# Fitting an antibody to a lactoylglutathione lyase family enzyme

The surface our antibody covers combines helices, strands and connecting loops, with hydrophobic patches lying among charged side chains. It belongs to a catechol 2,3-dioxygenase-like lactoylglutathione lyase family enzyme from Actinomycetes, possibly a single domain of it.

Target sequence: MTPGILGLSHVSLSVRDCDAAKRFWVEVLGFEVFSEEPTHCFLFDRAVGLAVIISDHDRTVSGTFDEHNVGLDHLAYAVPSVEALLSWQQRLATLGVPHSPIVETDAGHHLNLRAPDELAIELYVMKPEFAAILGLADDAVPVAATHG

Starting antibody Fv: VH: EVQLQQSGPELVQPGASVKISCKTSGYTFTDYAMHWVKQSHGKSLEWIGGIIPLDDDTSYKQSFKDKATLTVDKSSSTAYMELNSLTSEDSAVYYCATNPFDYWGQGTLVTVSA VL: DILLTQSPAILSVSPGERVSFSCRASQSISEFLHWFQQRINGSPRLLIEYASSLASGIPSRFSGSGSGTDFTLTINSVESEDIADYYCQQQSYMTATFGSGTKLEIK

Predicted starting complex, target first:
């Protein structure tokens, strides 16, 4: 029997410019600043209980994100509905954030964007039929809205 | 029909400033960020900066931070770019474009004479 | 920080020929690459967005492909109205980078 895990607590990101990264996560994705230093920033989304911790490691971070390197391919956030996803798409256009079209797959609807340093982010709506395949509840809405 | 109408050509002396306007119509001005692009004669396009009309937030390419100032007037659906301390290197055509660069103004020629 | 390298600088073809324009990014940009046409004395015009999506009003003879670092714009049968400079472009949050361009000439 494995010990329990409660979920994802935080993601720590190495960035080249803490101020640029903070602006994106706060102004585009709606995170709050919990604490801030010149080279380090703790951001928090109260609605889902997720922290994003940003560091430039005393300005020593170089390069940019590339999903072809071993490691993270992308970070996906669940949103509650296709209507919400369309609202996100409009918000990205308003705020000058490049993004993909909304792509439909058997699993759901996907909207891709890039954070500073080209970090790959997806906004995602799971289809009810795919949720059923995964064994989620009959009355499930998108995973984050149902289990948050 | 979306339109971006820029102000006319400018002939200016070194050291002067110029303010270029970009009047928009055919869409809700605050729904899209606005970009500004420089094209020197016979050269490629160079992004200068952008402004979010909804909240006046701006971003500049590092080389233009002390050269260009971007503003908007929501009541007239007009974006502005001011170029200061002009030199011959600033002689170019300047474009405004809506995010994501799907609509462009006609360009404004700025000529800095000796 | 992202560099876009376009090659060749000049393409010279006959009417009706198929032509391809190359753009290479200095790092992976997934499919966040766009193509623009600029005719002499004209403003840039969006041709292809998100690597392969044809923009509104663009003739079907234009197409785009690629992802990651290597991207291609193709005209499957060149017409005289296609004489122009062609630029690739990458966008990030409130920033953009253009390639140096490829001039298309018709023999």
């Amino acid at each position: 029997m494995t010990p329990g895990i409660l979920g994802l607590s935080h993601v720590s990101l190495s960035v080249r410019d803490c101020d640029a990264a903070k602006r994106f996560w706060v102004e585009v994705l709606g995170f709050e600043v919990f604490s801030e230093e010149p080279t380090h920033c703790f951001l928090f989304d109260r609605a889902v209980g997720l922290a994003v911790i940003i560091s430039d490691h005393d300005r020593t971070v170089s390069g940019t994100f590339d999903e072809h390197n071993v490691g993270l391919d992308h970070l996906a956030y669940a949103v509650p509905s296709v209507e919400a996803l369309l609202s996100w798409q409009q918000r990205l256009a308003t705020l000058g954030v490049p993004h993909s079209p909304i792509v439909e797959t058997d699993a759901g609807h996907h909207l891709n964007l890039r954070a500073p340093d080209e970090l790959a982010i997806e906004l995602y709506v799971m289809k009810p039929e795919f949720a059923a395949i995964l064994g989620l509840a009959d009355d499930a809405v998108p995973v984050a809205a149902t289990h948050g | 029909e979306v339109q971006l109408q820029q102000s006319g050509p400018e002939l200016v002396q070194p050291g002067a400033s110029v303010k270029i306007s970009c009047k928009t119509s055919g869409y809700t001005f605050t729904d899209y960020a606005m970009h500004w692009v420089k094209q020197s004669h016979g050269k490629s396009l160079e992004w200068i900066g952008g402004i979010i009309p909804l909240d006046d937030d701006t971003s500049y390419k590092q080389s233009f931070k002390d050269k260009a100032t971007l503003t908007v007037d929501k009541s007239s659906s007009t974006a502005y770019m001011e170029l200061n301390s002009l030199t011959s290197e600033d002689s170019a055509v300047y474009y405004c474009a809506t995010n994501p660069f799907d609509y462009w103004g006609q360009g404004t020629l700025v000529t800095v004479s000796a | 920080d992202i560099l876009l390298t376009q090659s060749p600088a000049i393409l010279s073809v006959s009417p009706g020929e198929r032509v391809s324009f190359s753009c290479r990014a200095s790092q992976s940009i997934s499919e966040f690459l766009h193509w623009f046409q600029q005719r002499i004395n004209g403003s840039p015009r969006l041709l292809i967005e998100y690597a392969s999506s044809l923009a509104s009003g663009i003739p079907s003879r234009f197409s785009g492909s690629g992802s990651g670092t290597d991207f291609t714009l193709t005209i499957n049968s060149v017409e005289s109205e296609d004489i122009a400079d062609y630029y690739c472009q990458q966008q990030s949050y409130m920033t953009a980078t253009f390639g140096s361009g490829t001039k298309l000439e018709i023999k």

All structures and binding effects here are computed estimates that only experiments could confirm. Numbering is sequential along each chain.

At the start, the heavy chain sits mainly against the target helix bearing Q90, A93 and T94. The light chain covers the following loop, G96 to P101, and reaches T64, R114 and the hydrophobic F24 and V28. Each candidate is compared with the working design, the best so far.

## 1. Light-chain Q27→D and F32→W

This candidate is a better predicted binder and becomes the working design. In CDR-L1, D27 trades glutamine's hydrogen bond to target T64 for a salt bridge with R16, while packing against G63 and T64. W32 covers the same target patch as phenylalanine: P98, H99 and N112 to R114. Charge pairing and a broader ring could both help.

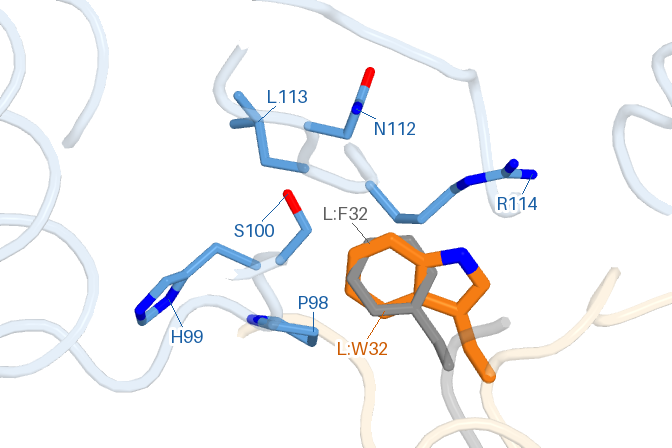
Light-chain F32→W beside target P98, H99 and R114, with the old side chain gray, the new one orange and target residues blue. The close-ups each come from a single predicted structure, whose polar contacts are dashed; some don't hold up in repeat predictions, and the text doesn't count them.

## 2. Light-chain S28→W and W32→Y

The pair is predicted to be deleterious and is dropped. W28 rests against target D66 and H68 but gives up serine's hydrogen bond to D66. Y32 retains only P98 and R114 of the target patch, so poorer coverage may contribute.

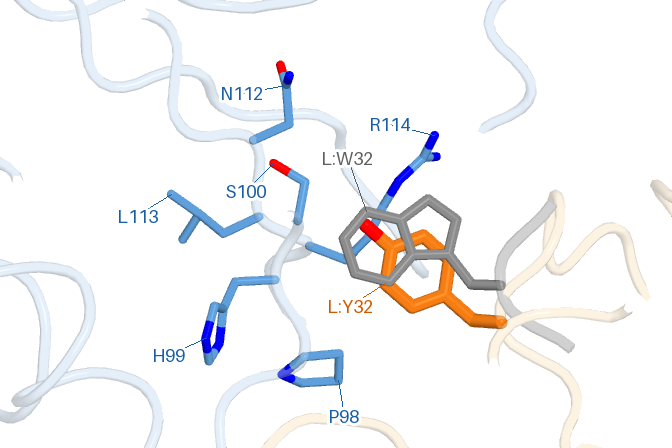
Light-chain W32→Y near target P98, H99 and R114.

## 3. Heavy-chain D57→K and light-chain W32→F

The result is a poorer predicted binder, so neither swap stays. In CDR-H2, lysine removes a like-charge approach to target E27 but sacrifices aspartate's salt bridge with R23. Light-chain F32 loses target N112, although phenylalanine reached it in the starting design. Either swap could be responsible.

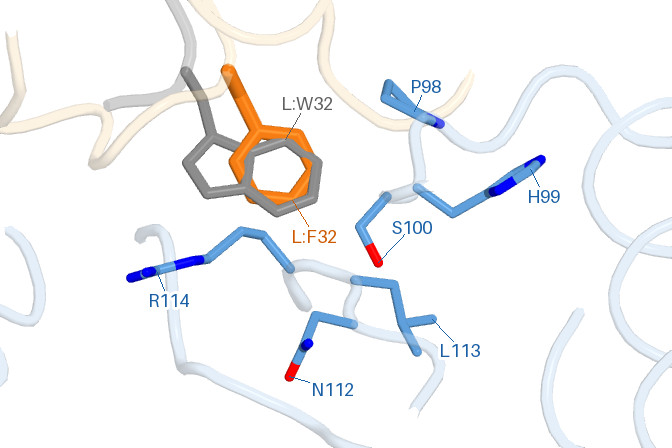
Light-chain W32→F near target P98, N112 and R114.

## 4. Heavy-chain P100→F and light-chain Y50→W

These swaps are predicted to be beneficial, and both enter the working design. In CDR-H3, proline has no steady contact, whereas F100 lies against target V97, P98 and H99. In CDR-L2, W50 exchanges a hydrogen bond to the target H99 backbone for packing on P101. Aromatic faces pair well with proline rings, which may explain the gain.

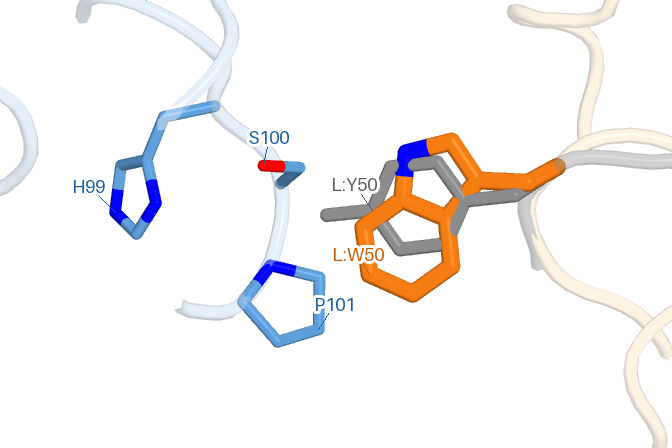
Light-chain Y50→W beside target H99, S100 and P101.

## 5. Heavy-chain L54→N and F100→V

The predicted effect is deleterious, and the working design stands. N54 still touches target T94, as leucine does. V100 loses the ring's contacts with target V97 to H99, suggesting that valine is too short to reach this loop.

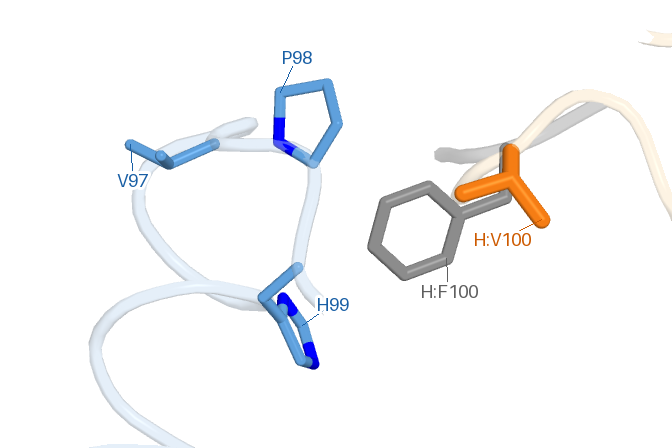
Heavy-chain F100→V near target V97, P98 and H99.

## 6. Light-chain D27→I and M94→Y

This is a much poorer predicted binder and is discarded. No reliable binding arrangement emerges, so the new contacts are unknown. Isoleucine cannot replace aspartate's salt bridge with target R16. M94 bonds to target G96 through its backbone, which tyrosine could do in principle if its ring fits.

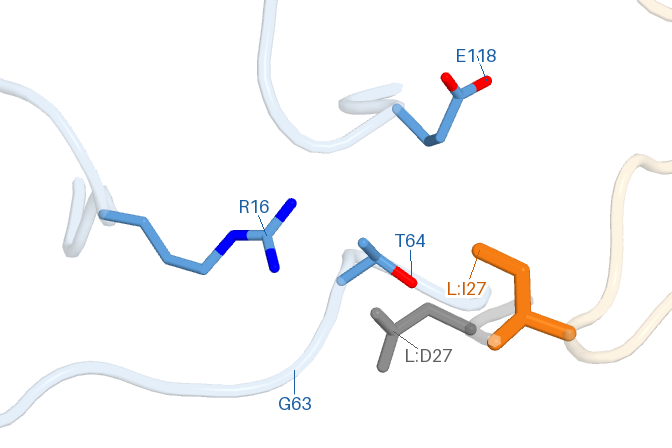
Light-chain D27→I with target R16, G63 and T64.

## 7. Heavy-chain D31→S and light-chain Y93→I

The combination is predicted to be strongly deleterious and is rejected. The antibody's placement is too uncertain to read contacts from. In the working design, D31 in CDR-H1 meets target Q90 and T94, while Y93 in CDR-L3 packs against target R23, F24, V28 and V97. Isoleucine may be unable to span that patch.

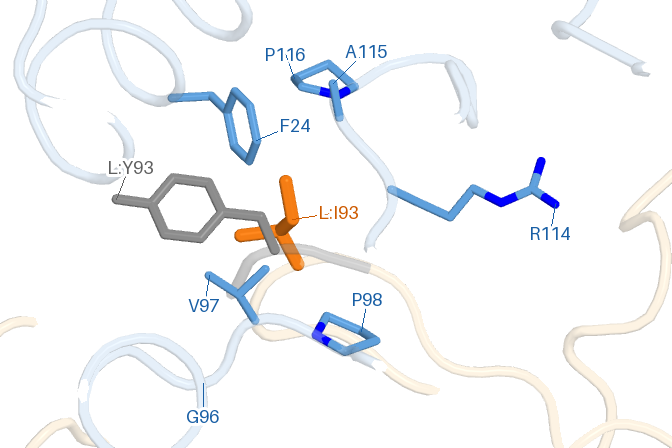
Light-chain Y93→I with target F24, V97 and P98.

## 8. Light-chain S30→A

This single swap is predicted to be neutral and is not adopted. Serine hydrogen-bonds to target E67 and R114, which alanine only grazes. Those bonds apparently add little, perhaps because water satisfies the same groups equally well.

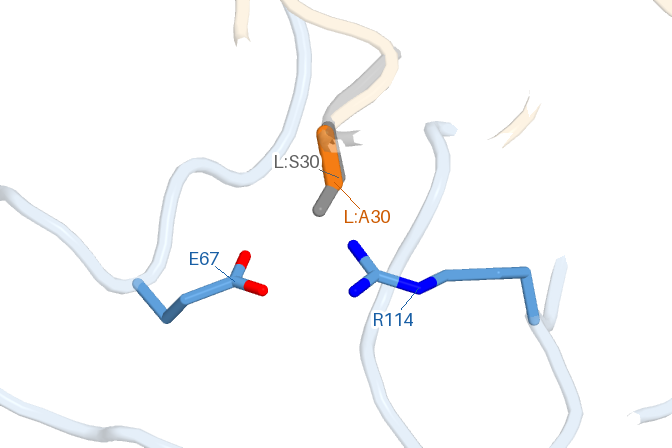
Light-chain S30→A beside target E67 and R114.

## 9. Heavy-chain D31→L and light-chain S92→L

A far poorer predicted binder results, and both swaps are dropped. The complex cannot be modelled with confidence. Leucine cannot make the hydrogen bond from light-chain S92 to target E118, and it replaces a charged group beside target Q90 and T94. Which change matters is unresolved.

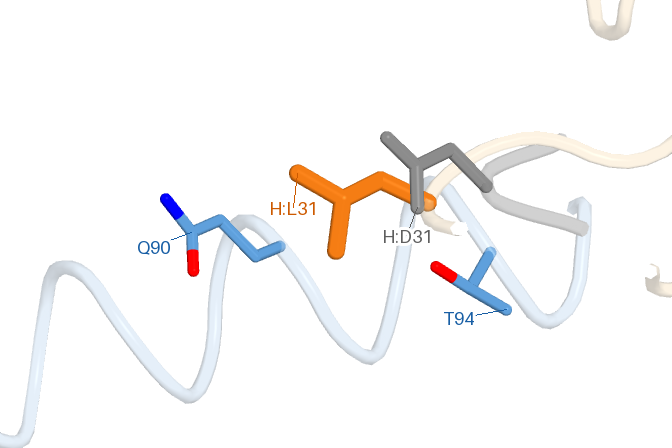
Heavy-chain D31→L with target Q90 and T94.

## 10. Heavy-chain Y32→I and light-chain W32→E

This candidate, also set aside, is a much poorer predicted binder. Heavy-chain I32 only brushes target A93, where tyrosine packs. Light-chain E32 keeps just R114 of the target patch and brings its charge close to E118. Lost aromatic packing and repulsion are both plausible costs.

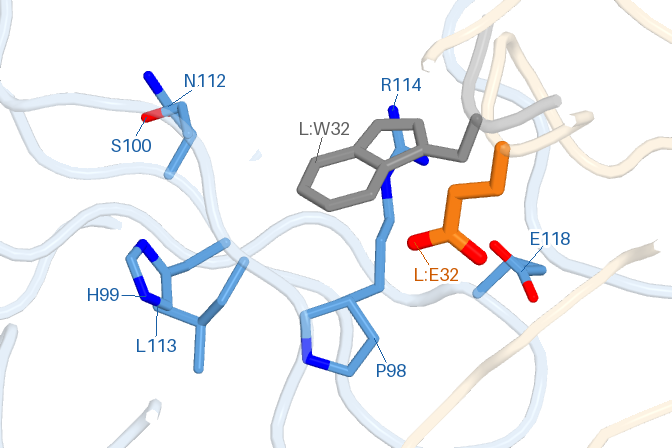
Light-chain W32→E near target P98, R114 and E118.

## 11. Heavy-chain D31→Y and light-chain S92→G

The predicted effect is strongly deleterious, so the working design is unchanged. Heavy-chain Y31 preserves the packing on target Q90 and the backbone hydrogen bonds to Q90 and T94. Light-chain G92 loses the bond to target E118 and may loosen CDR-L3. Suspicion falls on glycine, though it is not tested alone.

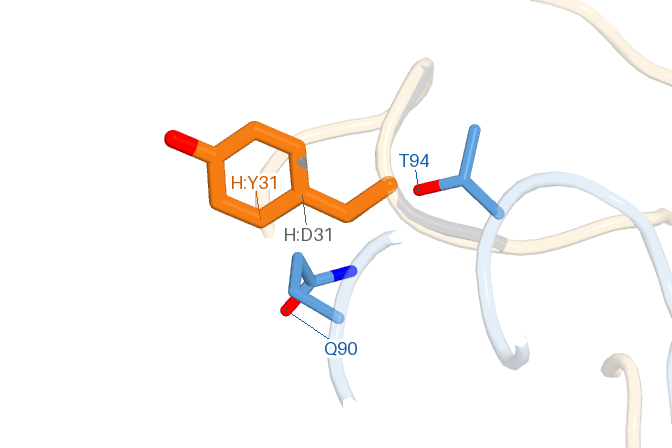
Heavy-chain D31→Y beside target Q90 and T94.

## 12. Heavy-chain L54→E and light-chain W50→Y

Together these give a far poorer predicted binder and are not kept. Heavy-chain E54 loses leucine's packing on target T94, and nearby D31 lets go of target Q90. Light-chain Y50 gives up target P101 and regains its bond to the H99 backbone. Adding charge to the already acidic CDR-H2 may unsettle its fit against the helix.

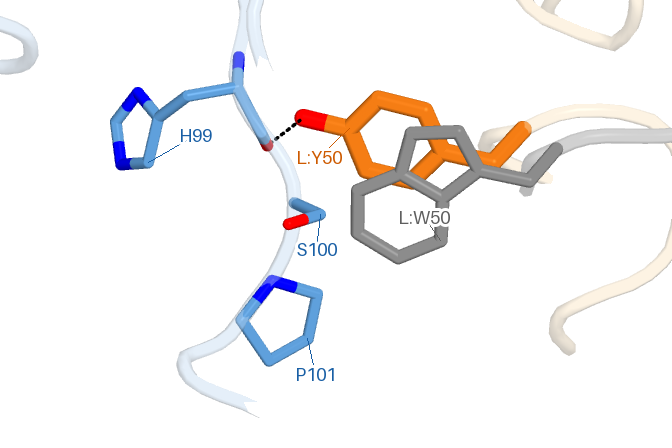
Light-chain W50→Y beside target H99, S100 and P101.

## 13. Heavy-chain D102→A

The swap is predicted to be beneficial and joins the working design. Neither side chain steadily touches the target. Nearby, heavy-chain F100 gains contact with target G96, while N99 loses its bond to the target A93 backbone. The contacts leave the gain unexplained, though CDR-H3 may settle differently.

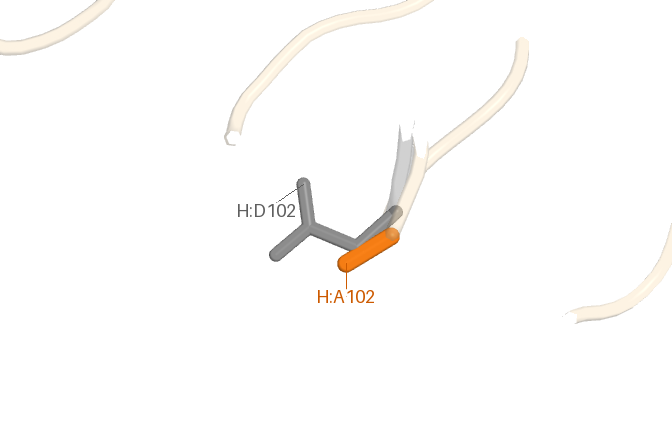
Heavy-chain D102→A, with no target residue close enough to be drawn.

## 14. Light-chain S30→F and Y93→H

This pair is predicted to be strongly deleterious and is dropped. F30 replaces hydrogen bonds with packing on target D66, E67 and R114. H93 keeps target V97 and bonds to the L95 backbone, but loses R23, F24, V28 and tyrosine's hydrogen bond to E27. Light-chain D27 also parts from target R16, suggesting a wider disturbance.

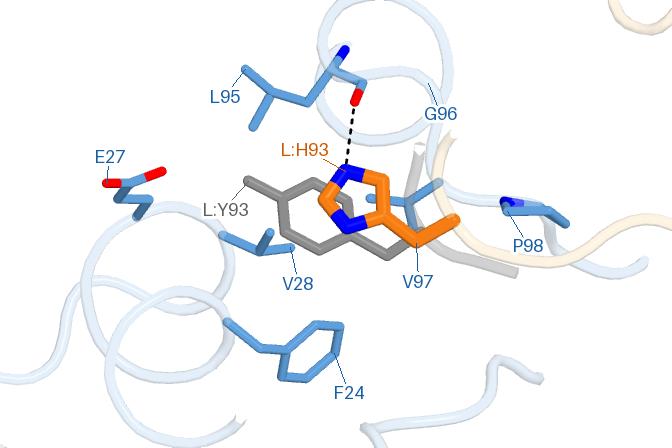
Light-chain Y93→H near target F24, E27, V28 and V97.

## 15. Heavy-chain T30→I and light-chain S30→G

The predicted effect is neutral, leaving the working design in place. Heavy-chain position 30 hardly reaches target T94 with either side chain. Light-chain G30 loses the bonds to target E67 and R114, and as with alanine, they seem dispensable.

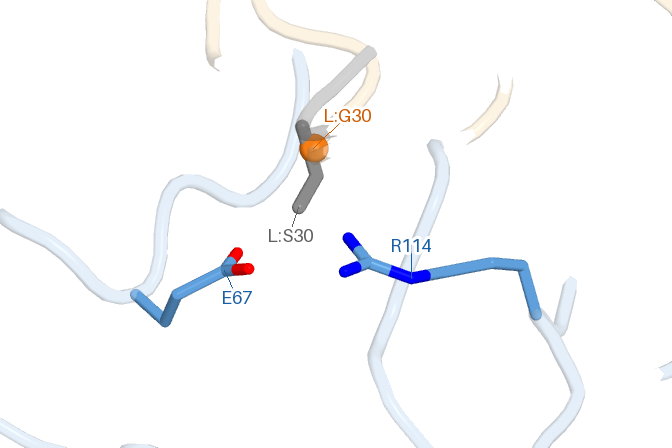
Light-chain S30→G beside target E67 and R114.

## 16. Light-chain S28→R and S30→H

The candidate is a poorer predicted binder and is rejected. R28 gains a salt bridge with target D66 and a hydrogen bond to H68, but loses the backbone bond to T64. H30 keeps a bond to target R114 and packs on E118, yet loses E67. Light-chain Q90 also releases target E118, so the larger side chains may displace existing contacts.

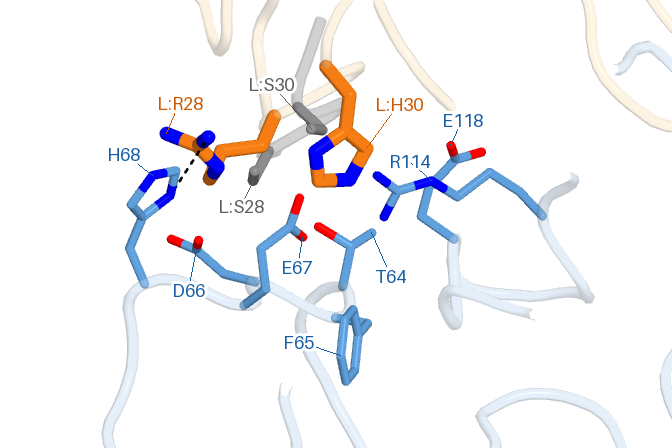
Light-chain S28→R and S30→H near target T64, D66, H68 and R114.

## 17. Light-chain S30→Y and Y93→F

These swaps are predicted to be deleterious and are not retained. F93 keeps the packing on target R23, F24, V28 and V97 but cannot hydrogen-bond to E27. Y30 exchanges serine's bonds for packing on target R114, and light-chain D27 and S28 lose contact with target T64. Either the missing hydroxyl at 93 or bulk at 30 could be the cost.

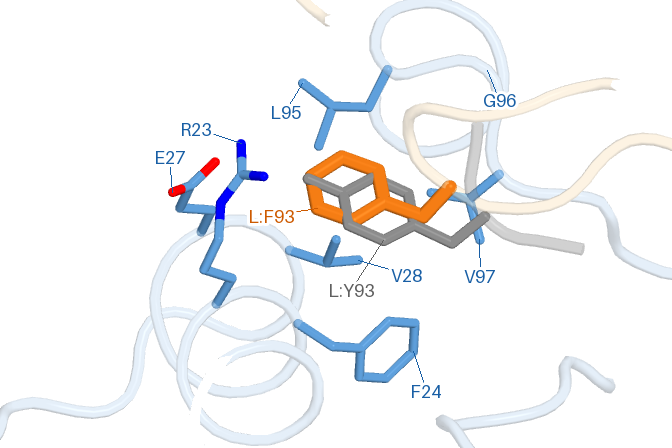
Light-chain Y93→F beside target F24, E27, V28 and V97.

## What this target wants from a binder

The best design is candidate 13, a far better predicted binder than the start, with a confidently modelled interface. It carries light-chain Q27→D, F32→W and Y50→W, and heavy-chain P100→F and D102→A.

Final sequence: VH: EVQLQQSGPELVQPGASVKISCKTSGYTFTDYAMHWVKQSHGKSLEWIGGIIPLDDDTSYKQSFKDKATLTVDKSSSTAYMELNSLTSEDSAVYYCATNFFAYWGQGTLVTVSA VL: DILLTQSPAILSVSPGERVSFSCRASDSISEWLHWFQQRINGSPRLLIEWASSLASGIPSRFSGSGSGTDFTLTINSVESEDIADYYCQQQSYMTATFGSGTKLEIK

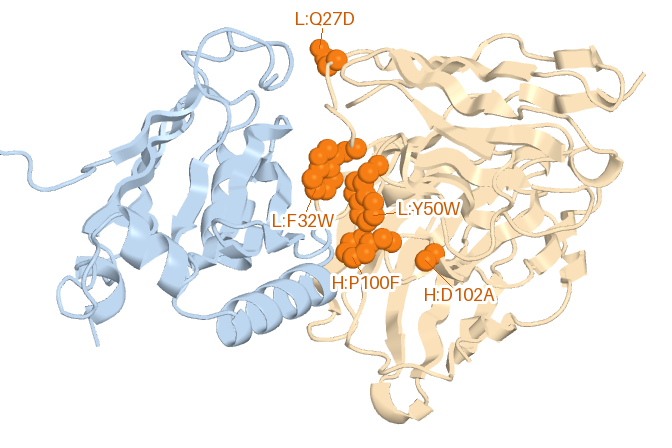
The final complex, with the target pale blue, the binder pale orange and side chains that differ from the start as orange spheres.

The predictions favor large aromatic rings along the target loop from V97 to P101: tryptophan at light-chain 32 and 50, and phenylalanine at heavy-chain 100. They also favor tyrosine at light-chain 93, covering target F24 and V28 while bonding to E27.

Around these rings, the favored polar partners are light-chain D27 for target R16, light-chain S92 for target E118 and heavy-chain D57 for target R23. Heavy-chain D31, Y32 and L54 hold the target helix at A93 and T94. Alanine is preferred to aspartate at heavy-chain 102, the only retained swap tested alone, so the other preferences are less certain.

The predictions argue against shrinking the aromatic anchors or placing acids at light-chain 32 or heavy-chain 54. Light-chain 28 and 30 appear best kept small: position 30 tolerates losing its hydrogen bonds, but every candidate with a bulky residue at either site is a poorer predicted binder.